Editing a nanobody against an ascorbate-specific EIIA protein

The target is the ascorbate-specific PTS system EIIA component from Bacillota.

Target sequence: MIEYKYIQVKDAIKDWKEAIRIGAKPLLEDNIISDNYIEQMINNVIKMGPYIVIAENIAIPHARPEDGAYKSAISILKLRDKVKFGEERQVNTIIVLASANDEKHIETLKKISNVLSDKTNYNKLINTESVAEIYNIWNHKD

Starting nanobody, numbered sequentially along the chain: EVQLVESGGGVVQPGGSLRLSCVASRISLRGRFLAWYRQTPGNQRDWLATISLLGYAYYADSVKGRFTVSRDNAKNTVYLQMNSLRPEDTALYYCRDQNFDYWGQGTLVTVSS

Here is the predicted structure of the unmutated complex.
């Protein structure tokens, strides 16, 4: 689901739009998504507010596959200093979701929900700065 | 096929309260962003509220403070609690997965004295 090169740790990002762009950059560089996909993720937040903040410290920017996702993958941007999404929400973990079709979109969201519903995984994800720990949360041995 | 069914609409006086239900069948609500919309005749559907997969809720300014969205994954149900209802809230109310572009029949709410 996630590769080591899709995991970034940074000190700070100036605002939520830049957080989405920086978080998406590894997927863009690997042709997983298009520039339009990034713009649609930003537009969704402008239109509907910061609904992508799904829990304390965690945002999941995403758009629809037809907006320009060619393959299914996630990227993770960890921030040492939180970024604000609107007046009342701030996050230190940005999980960019790309899904090639509607079926894979639901499958990936279900996996994210299952992983983050485990309190140990959730707490480790929001508190860690280790790329290896982040990788291991998402890539269980199958 | 549409697998989210709205219910709980009815006639209520101004200032009253009503709770809408949205029941999923054959699908699980886990992993889904669920949203409520409403529509008056001749107009586009208006977004009202979204509840995230882990339970954070977001509201349009027109309903903030009056409406509350909640979810119960064990009952495969999402709710819209509507308080302090006004005649302007009269509409057909829809529930959907925010990431999919399909619509059910909705449930009618009429606020009238």
């Amino acid at each position: 689901m996630i590769e080591y090169k899709y995991i970034q740790v940074k000190d700070a990002i100036k605002d939520w739009k830049e957080a989405i762009r920086i978080g998406a950059k590894p997927l863009l560089e690997d042709n997983i998504i298009s520039d339009n996909y990034i713009e649609q993720m930003i537009n969704n937040v402008i239109k509907m507010g910061p609904y992508i903040v799904i829990a304390e410290n965690i945002a999941i920017p995403h758009a629809r596959p037809e907006d320009g996702a060619y393959k299914s993958a996630i990227s993770i941007l960890k921030l040492r200093d939180k970024v604000k999404f609107g007046e009342e929400r701030q996050v230190n973990t940005i999980i960019v979701l790309a899904s090639a079709n509607d079926e894979k979109h639901i499958e990936t969201l279900k996996k994210i929900s299952n992983v983050l519903s485990d309190k140990t995984n959730y707490n480790k994800l929001i508190n860690t700065e280790s790329v290896a720990e982040i990788y291991n949360i998402w890539n269980h041995k199958d | 096929e549409v697998q989210l069914v709205e219910s709980g609409g009815g006639v209520v006086q101004p200032g009253g309260s009503l709770r809408l239900s949205c029941v999923a069948s054959r699908i699980s609500l886990r992993g889904r962003f669920l949203a409520w919309y409403r529509q008056t005749p001749g107009n586009q559907r208006d977004w009202l509220a979204t509840i995230s997969l882990l339970g954070y809720a977001y509201y349009a300014d027109s309903v903030k403070g009056r409406f509350t969205v909640s979810r119960d994954n064990a009952k495969n149900t999402v709710y819209l609690q509507m308080n302090s209802l006004r005649p302007e809230d009269t509409a057909l109310y829809y529930c959907r997965d925010q990431n999919f572009d399909y619509w059910g029949q909705g449930t009618l709410v009429t606020v009238s004295s």

Every structure and outcome here is a computed prediction, not a laboratory measurement.

The first mutant puts tryptophan in place of Leu53 in the nanobody's CDR2 loop and histidine in place of Phe100 in CDR3. The leucine rests on target Ile54 and Ser113, the phenylalanine on target Asp102 and Ile106. The calculation strongly disfavors the pair. No reliable pose emerges; the bulky tryptophan may not fit, though either edit could be responsible.

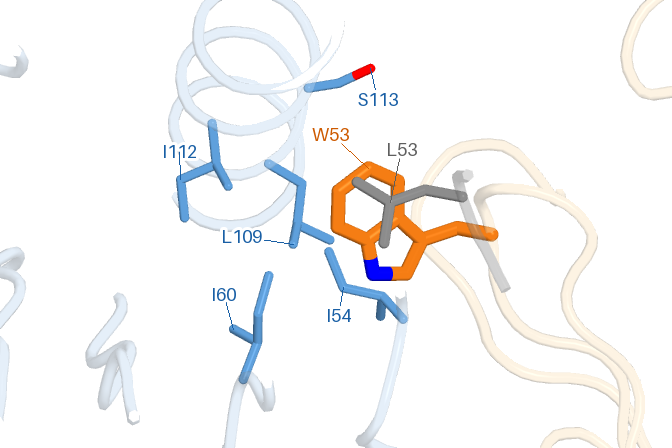
Tryptophan (orange) in place of Leu53 (gray), with target Ile54, Leu109 and Ser113 (blue). The close-ups each come from a single predicted structure, whose polar contacts are dashed; the description keeps to bonds found in a majority of the models.

Next comes tyrosine in place of Ser52, a CDR2 residue lying against target Ile54. This mutant underperforms badly in silico. The model cannot place it with confidence, suggesting there is no room for a ring.

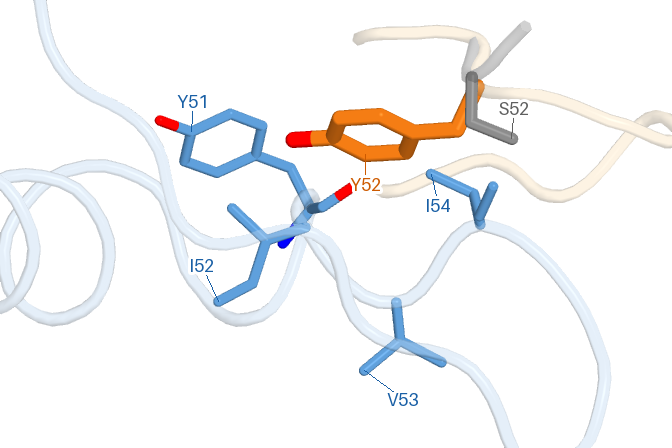
Tyrosine in place of Ser52, overlaid on the earlier pose beside target Tyr51 through Ile54.

Isoleucine goes in place of Phe33, whose CDR1 ring meets target Tyr51, Ile54, His62 and Leu109. The predicted effect is strongly negative. The pose becomes uncertain, so this patch probably needs a broad, flat ring as well as hydrophobicity.

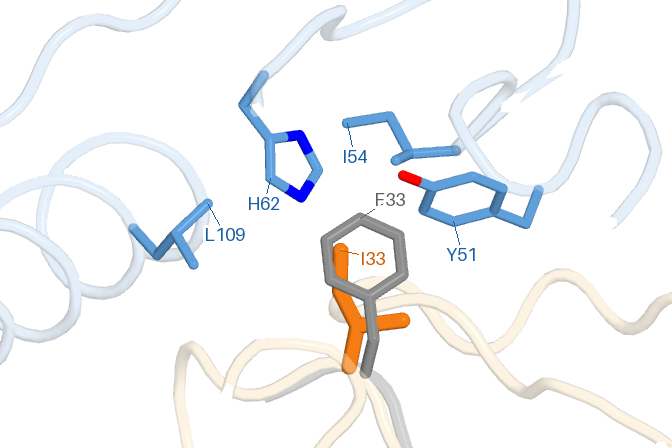
Isoleucine in place of Phe33, among target Tyr51, Ile54, His62 and Leu109.

Leucine in place of Asp101 changes a CDR3 residue that grazes target Arg64. By the model, this mutant is less likely to bind. Leucine also only brushes the arginine, and binder Tyr56 loses contact with target Val53. A polar residue may better suit this charged neighbor.

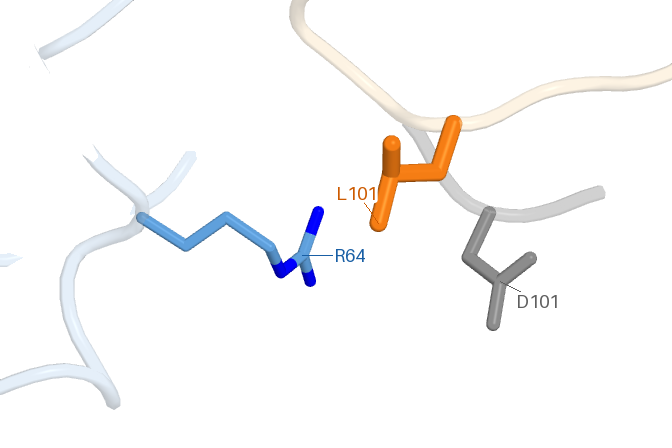
Leucine in place of Asp101, near target Arg64.

Serine in place of Arg32 in CDR1 comes with proline in place of Ser52. The old residues touch target Ile106 and Ile54, respectively. The combination underperforms in silico. Ser32 finds no lasting partner, and although Pro52 still meets Ile54, binder Tyr56 loses its contacts with target Val53, Ile54 and the Glu56 backbone. Proline may distort CDR2.

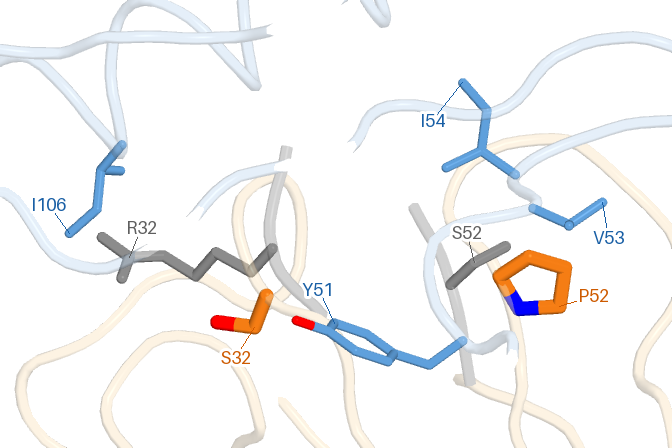
Proline in place of Ser52 and serine in place of Arg32, with target Val53, Ile54 and Ile106.

In CDR3, methionine goes in place of Asp97, which skims target Ile106, and aspartate in place of Gln98, which leans on target Met48 and Tyr51. The calculation disfavors this mutant. The pose shifts, Met97 holds no steady contact, and Asp98 only grazes target His62, His105 and Leu109. Binder Asn99 loses its hydrogen bonds to both histidines, which may explain the decline.

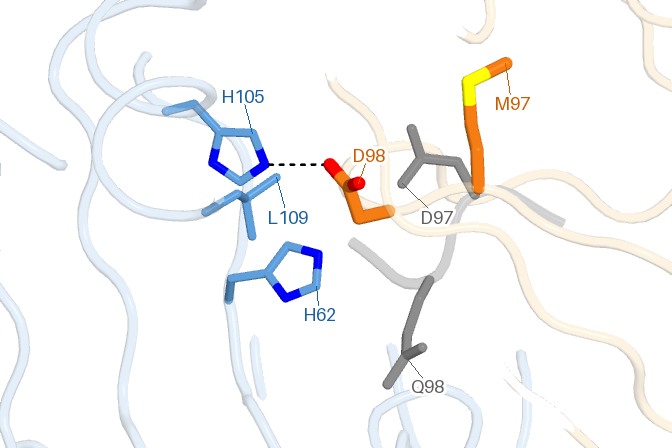
Aspartate in place of Gln98 and methionine in place of Asp97, with the old binder overlaid on the new pose near target His62, His105 and Leu109.

Another mutant has aspartate in place of Gly31 in CDR1 and glutamate in place of Asp97. The glycine lightly touches target Leu109 and Lys110, and Asp97 skims target Ile106. The predicted effect is negative. Asp31 meets Lys110 and hydrogen-bonds to target Ser113, and binder Lys64 gains a salt bridge to target Glu88, while Glu97 has no steady partner and binder Tyr56 loses its hydrogen bond. These mixed changes do not explain the result.

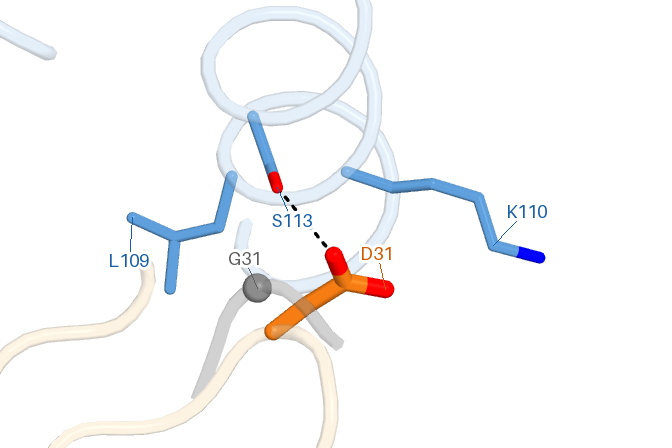
Aspartate in place of Gly31, with target Leu109, Lys110 and Ser113.

In CDR1, glycine goes in place of Arg30, which brushes target Lys110, and proline in place of Arg32, which lies on target Ile106. Binding becomes far less likely, by the model. There is no dependable pose, perhaps because flexible glycine and rigid proline alter the loop's shape.

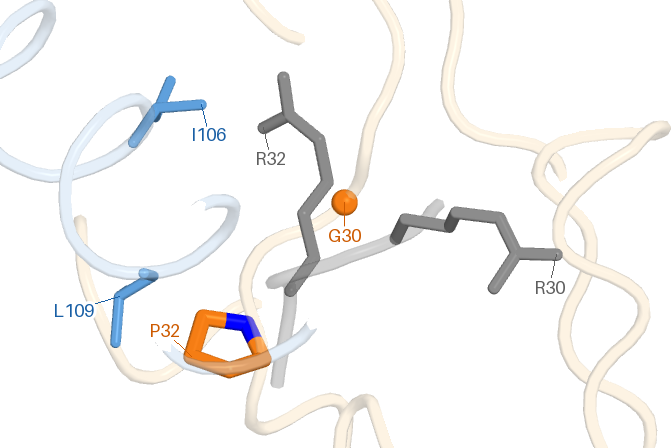
Proline in place of Arg32 and glycine in place of Arg30, with target Ile106 and Leu109.

Tyrosine in place of Leu53 is paired with asparagine in place of Asp101. The leucine contacts target Ile54 and Ser113, and the aspartate just reaches target Arg64. The mutant is strongly disfavored by the calculation. Its pose is unresolved, as with the tryptophan mutant, again hinting that a ring crowds position 53.

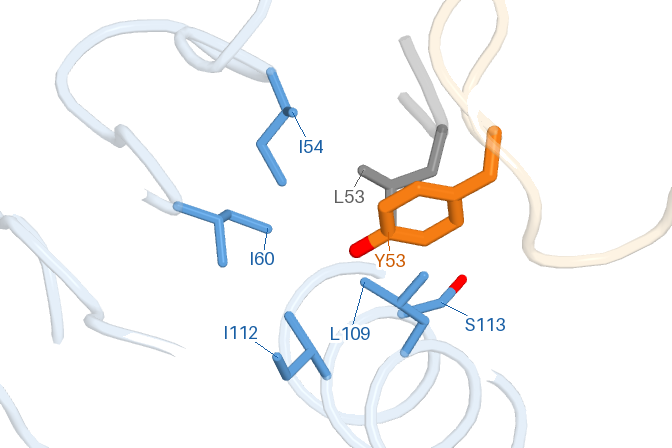
Tyrosine in place of Leu53, with target Ile54, Leu109 and Ser113.

Asparagine in place of Asp101 now accompanies valine in place of Leu54, a CDR2 residue against target Ile54 and Leu116. In silico, the pair underperforms. Val54 keeps Ile54 but misses Leu116, Asn101 has no stable contact, and binder Tyr56 loses its hydrogen bond. Valine may be too short.

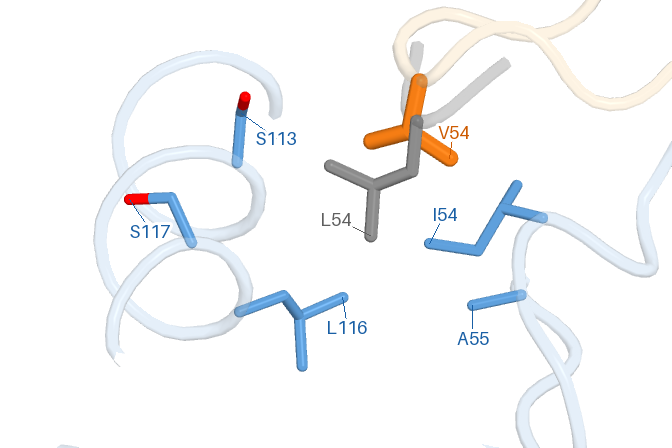
Valine in place of Leu54, with target Ile54 and Leu116.

Arginine in place of Phe33 and aspartate in place of Leu53 alter two residues covering target Ile54 and its surroundings. The predicted effect is large and negative. No convincing pose remains, plausibly because burying charges on a mostly hydrophobic surface is costly.

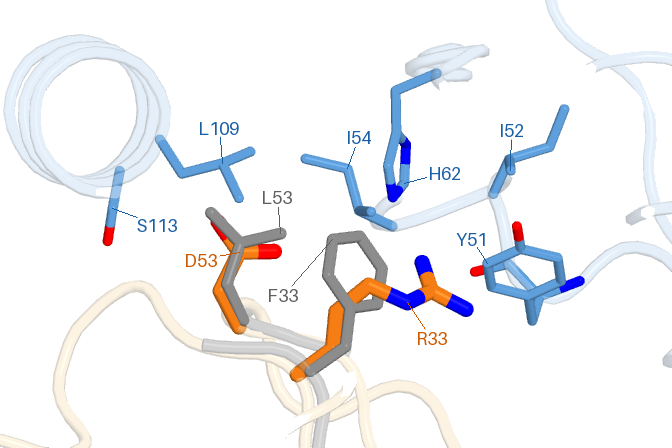
Arginine in place of Phe33 and aspartate in place of Leu53, overlaid on the earlier pose with target Tyr51, Ile54 and Leu109.

Glutamate in place of Asp101 lengthens the acid that grazes target Arg64. The calculation shows no real preference, so the starting nanobody remains the best design so far. Glu101 forms a salt bridge with Arg64, but the cost of shedding water may cancel the benefit.

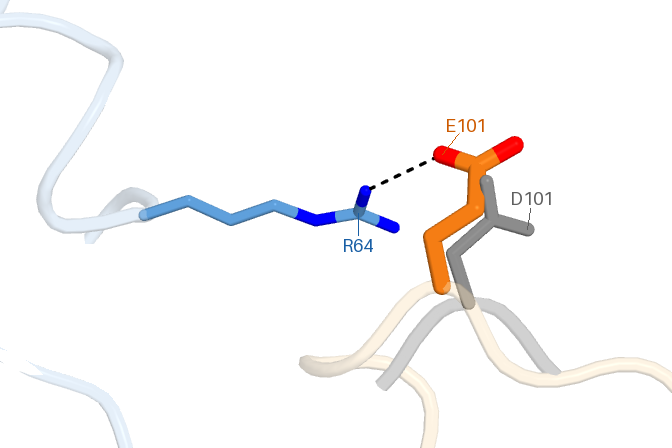
Glutamate in place of Asp101, beside target Arg64.

Aspartate goes in place of Asn99, the CDR3 residue hydrogen-bonded to target His62 and His105. This mutant outperforms in silico and becomes the best design so far. Both bonds persist, while binder Phe33 gains target Ile60 and binder Leu54 loses target Ile54. A charged carboxylate may accept the histidines' hydrogen bonds better than an amide does.

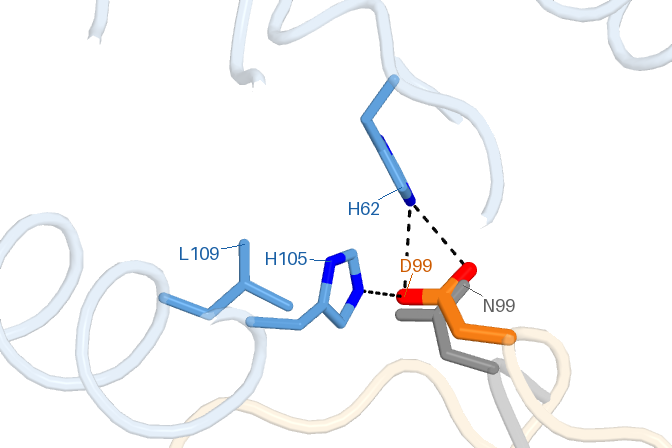
Aspartate in place of Asn99, with target His62, His105 and Leu109.

With Asp99 carried forward, alanine goes in place of Phe100, now against target Asp102, His105 and Ile106, and asparagine in place of Asp101, near target Arg64. The predicted effect is about neutral, and neither edit is kept. Both new residues make only glancing contact. Gains elsewhere, including a hydrogen bond from binder Tyr58 to target Arg89, may offset the missing ring.

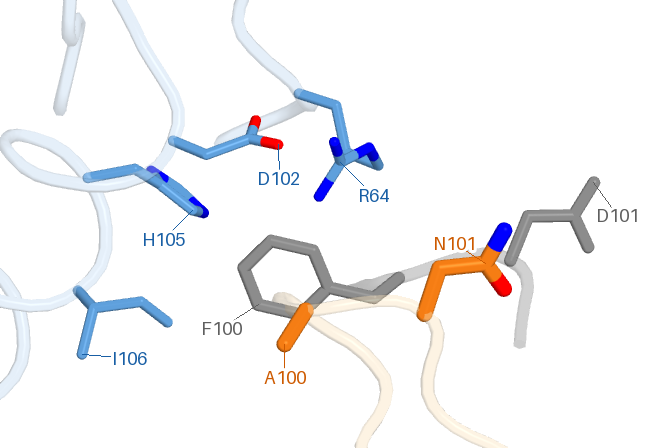
Alanine in place of Phe100 and asparagine in place of Asp101, with target Arg64, Asp102, His105 and Ile106.

Aspartate in place of Arg30, which brushes target Lys110, joins arginine in place of Tyr58 in CDR2. The tyrosine lies along target Pro50, Tyr51 and Val53, hydrogen-bonding to that loop's backbone. The calculation favors the pair, making this the best design so far. Asp30 settles against Lys110, Arg58 rests on target Gly49 and Pro50, and binder Ser52 gains a hydrogen bond to the target's Ile54 backbone as binder Tyr56 loses its own to Glu56. Relieving repulsion near Lys110 may help, but neither edit is tested alone.

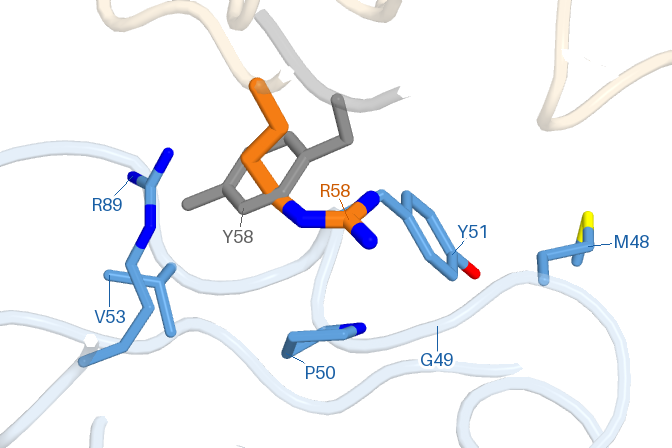
Arginine in place of Tyr58, with target Gly49, Pro50, Tyr51 and Val53.

On that design, proline goes in place of Asp30, against target Lys110, and threonine in place of Ser52, bonded to target Ile54. The model rates this mutant less likely to bind. Both positions keep their contacts, though binder Gln98 loses target Tyr51. The missing negative charge or threonine's extra methyl could be responsible.

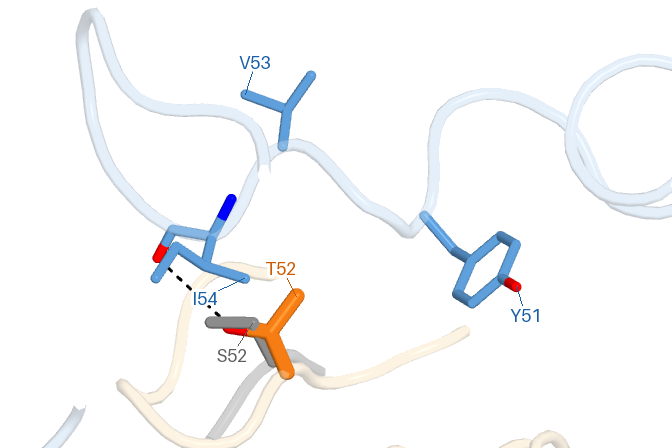
Threonine in place of Ser52, with target Tyr51, Val53 and Ile54.

Threonine in place of Ser28, a CDR1 residue just reaching target Lys110, comes with leucine in place of Gln98, which contacts target Met48 and Tyr51. The predicted effect is positive, and both edits enter the best design so far. Thr28 hydrogen-bonds to Lys110, Leu98 keeps both partners, and binder Phe100 gains target Arg64. Leucine plausibly suits its hydrophobic neighbors better, though the two contributions cannot be separated.

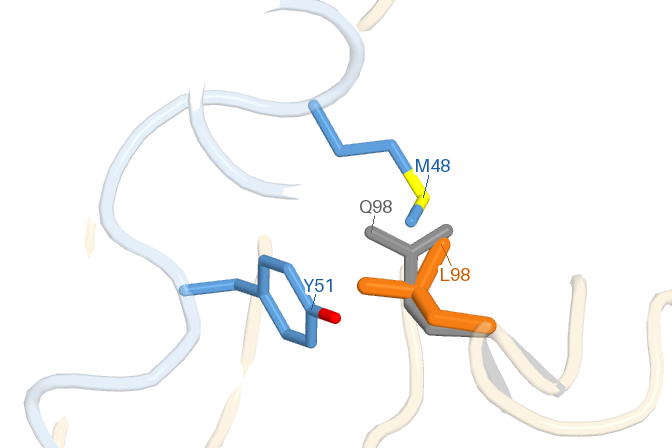
Leucine in place of Gln98, with target Met48 and Tyr51.

Valine goes in place of Leu54, now touching target Ile54, Ser113 and Leu116, and also in place of Arg96, a CDR3 residue skimming target Met48. The mutant underperforms heavily in silico. Val54 again misses Leu116, and Val96 has no steady partner. Shorter reach may matter, and losing the arginine might also unsettle CDR3.

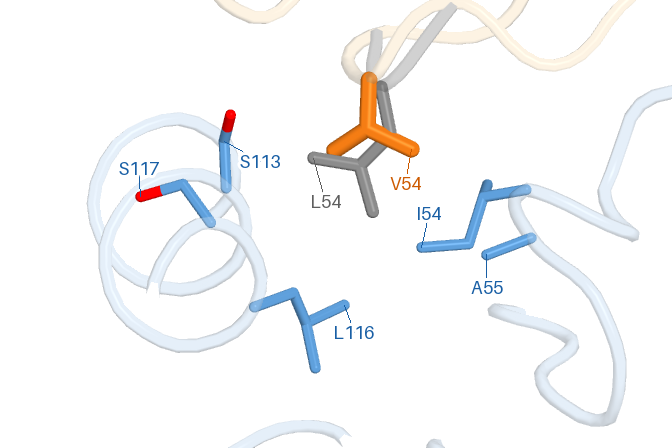
Valine in place of Leu54, with target Ile54, Ser113 and Leu116.

The best design overall carries Thr28, Asp30, Arg58, Leu98 and Asp99. The calculation strongly favors it over the start and predicts its interface with confidence.

Final sequence: EVQLVESGGGVVQPGGSLRLSCVASRITLDGRFLAWYRQTPGNQRDWLATISLLGYARYADSVKGRFTVSRDNAKNTVYLQMNSLRPEDTALYYCRDLDFDYWGQGTLVTVSS

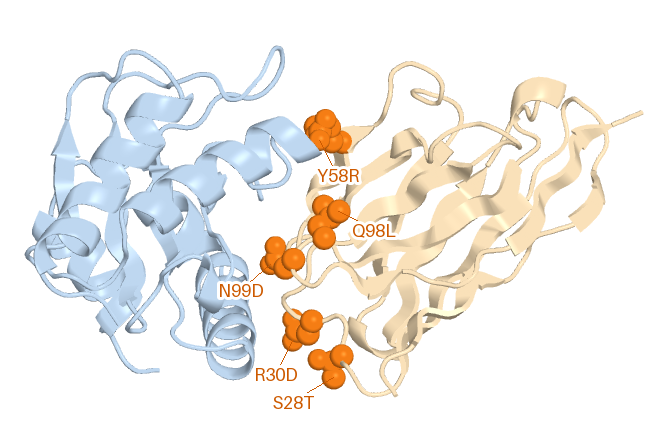
The final complex, with the target pale blue, the binder pale orange and the changed side chains as orange spheres.

Against this target, the predictions favor a closely fitted hydrophobic center. That means an aromatic ring at binder position 33 against target Tyr51, Ile54, His62 and Leu109, a small serine at 52, and leucines at 53 and 54, the latter reaching target Leu116. Binder Tyr56 lies along the target loop around Ile54, and binder Leu98 covers target Met48 and Tyr51.

Around that center, the clearest predicted gain is aspartate at 99, facing target His62 and His105. Threonine at 28 and aspartate at 30 beside target Lys110, and arginine at 58 by target Pro50, are also favored, though like leucine at 98 they are tested only in pairs. Positions 100 and 101 look more tolerant, provided 101 stays polar. The predictions argue against rings at 52 or 53, charges in the hydrophobic center, a shorter side chain at 54 and prolines at 30, 32 or 52, with much of that evidence also coming from paired edits.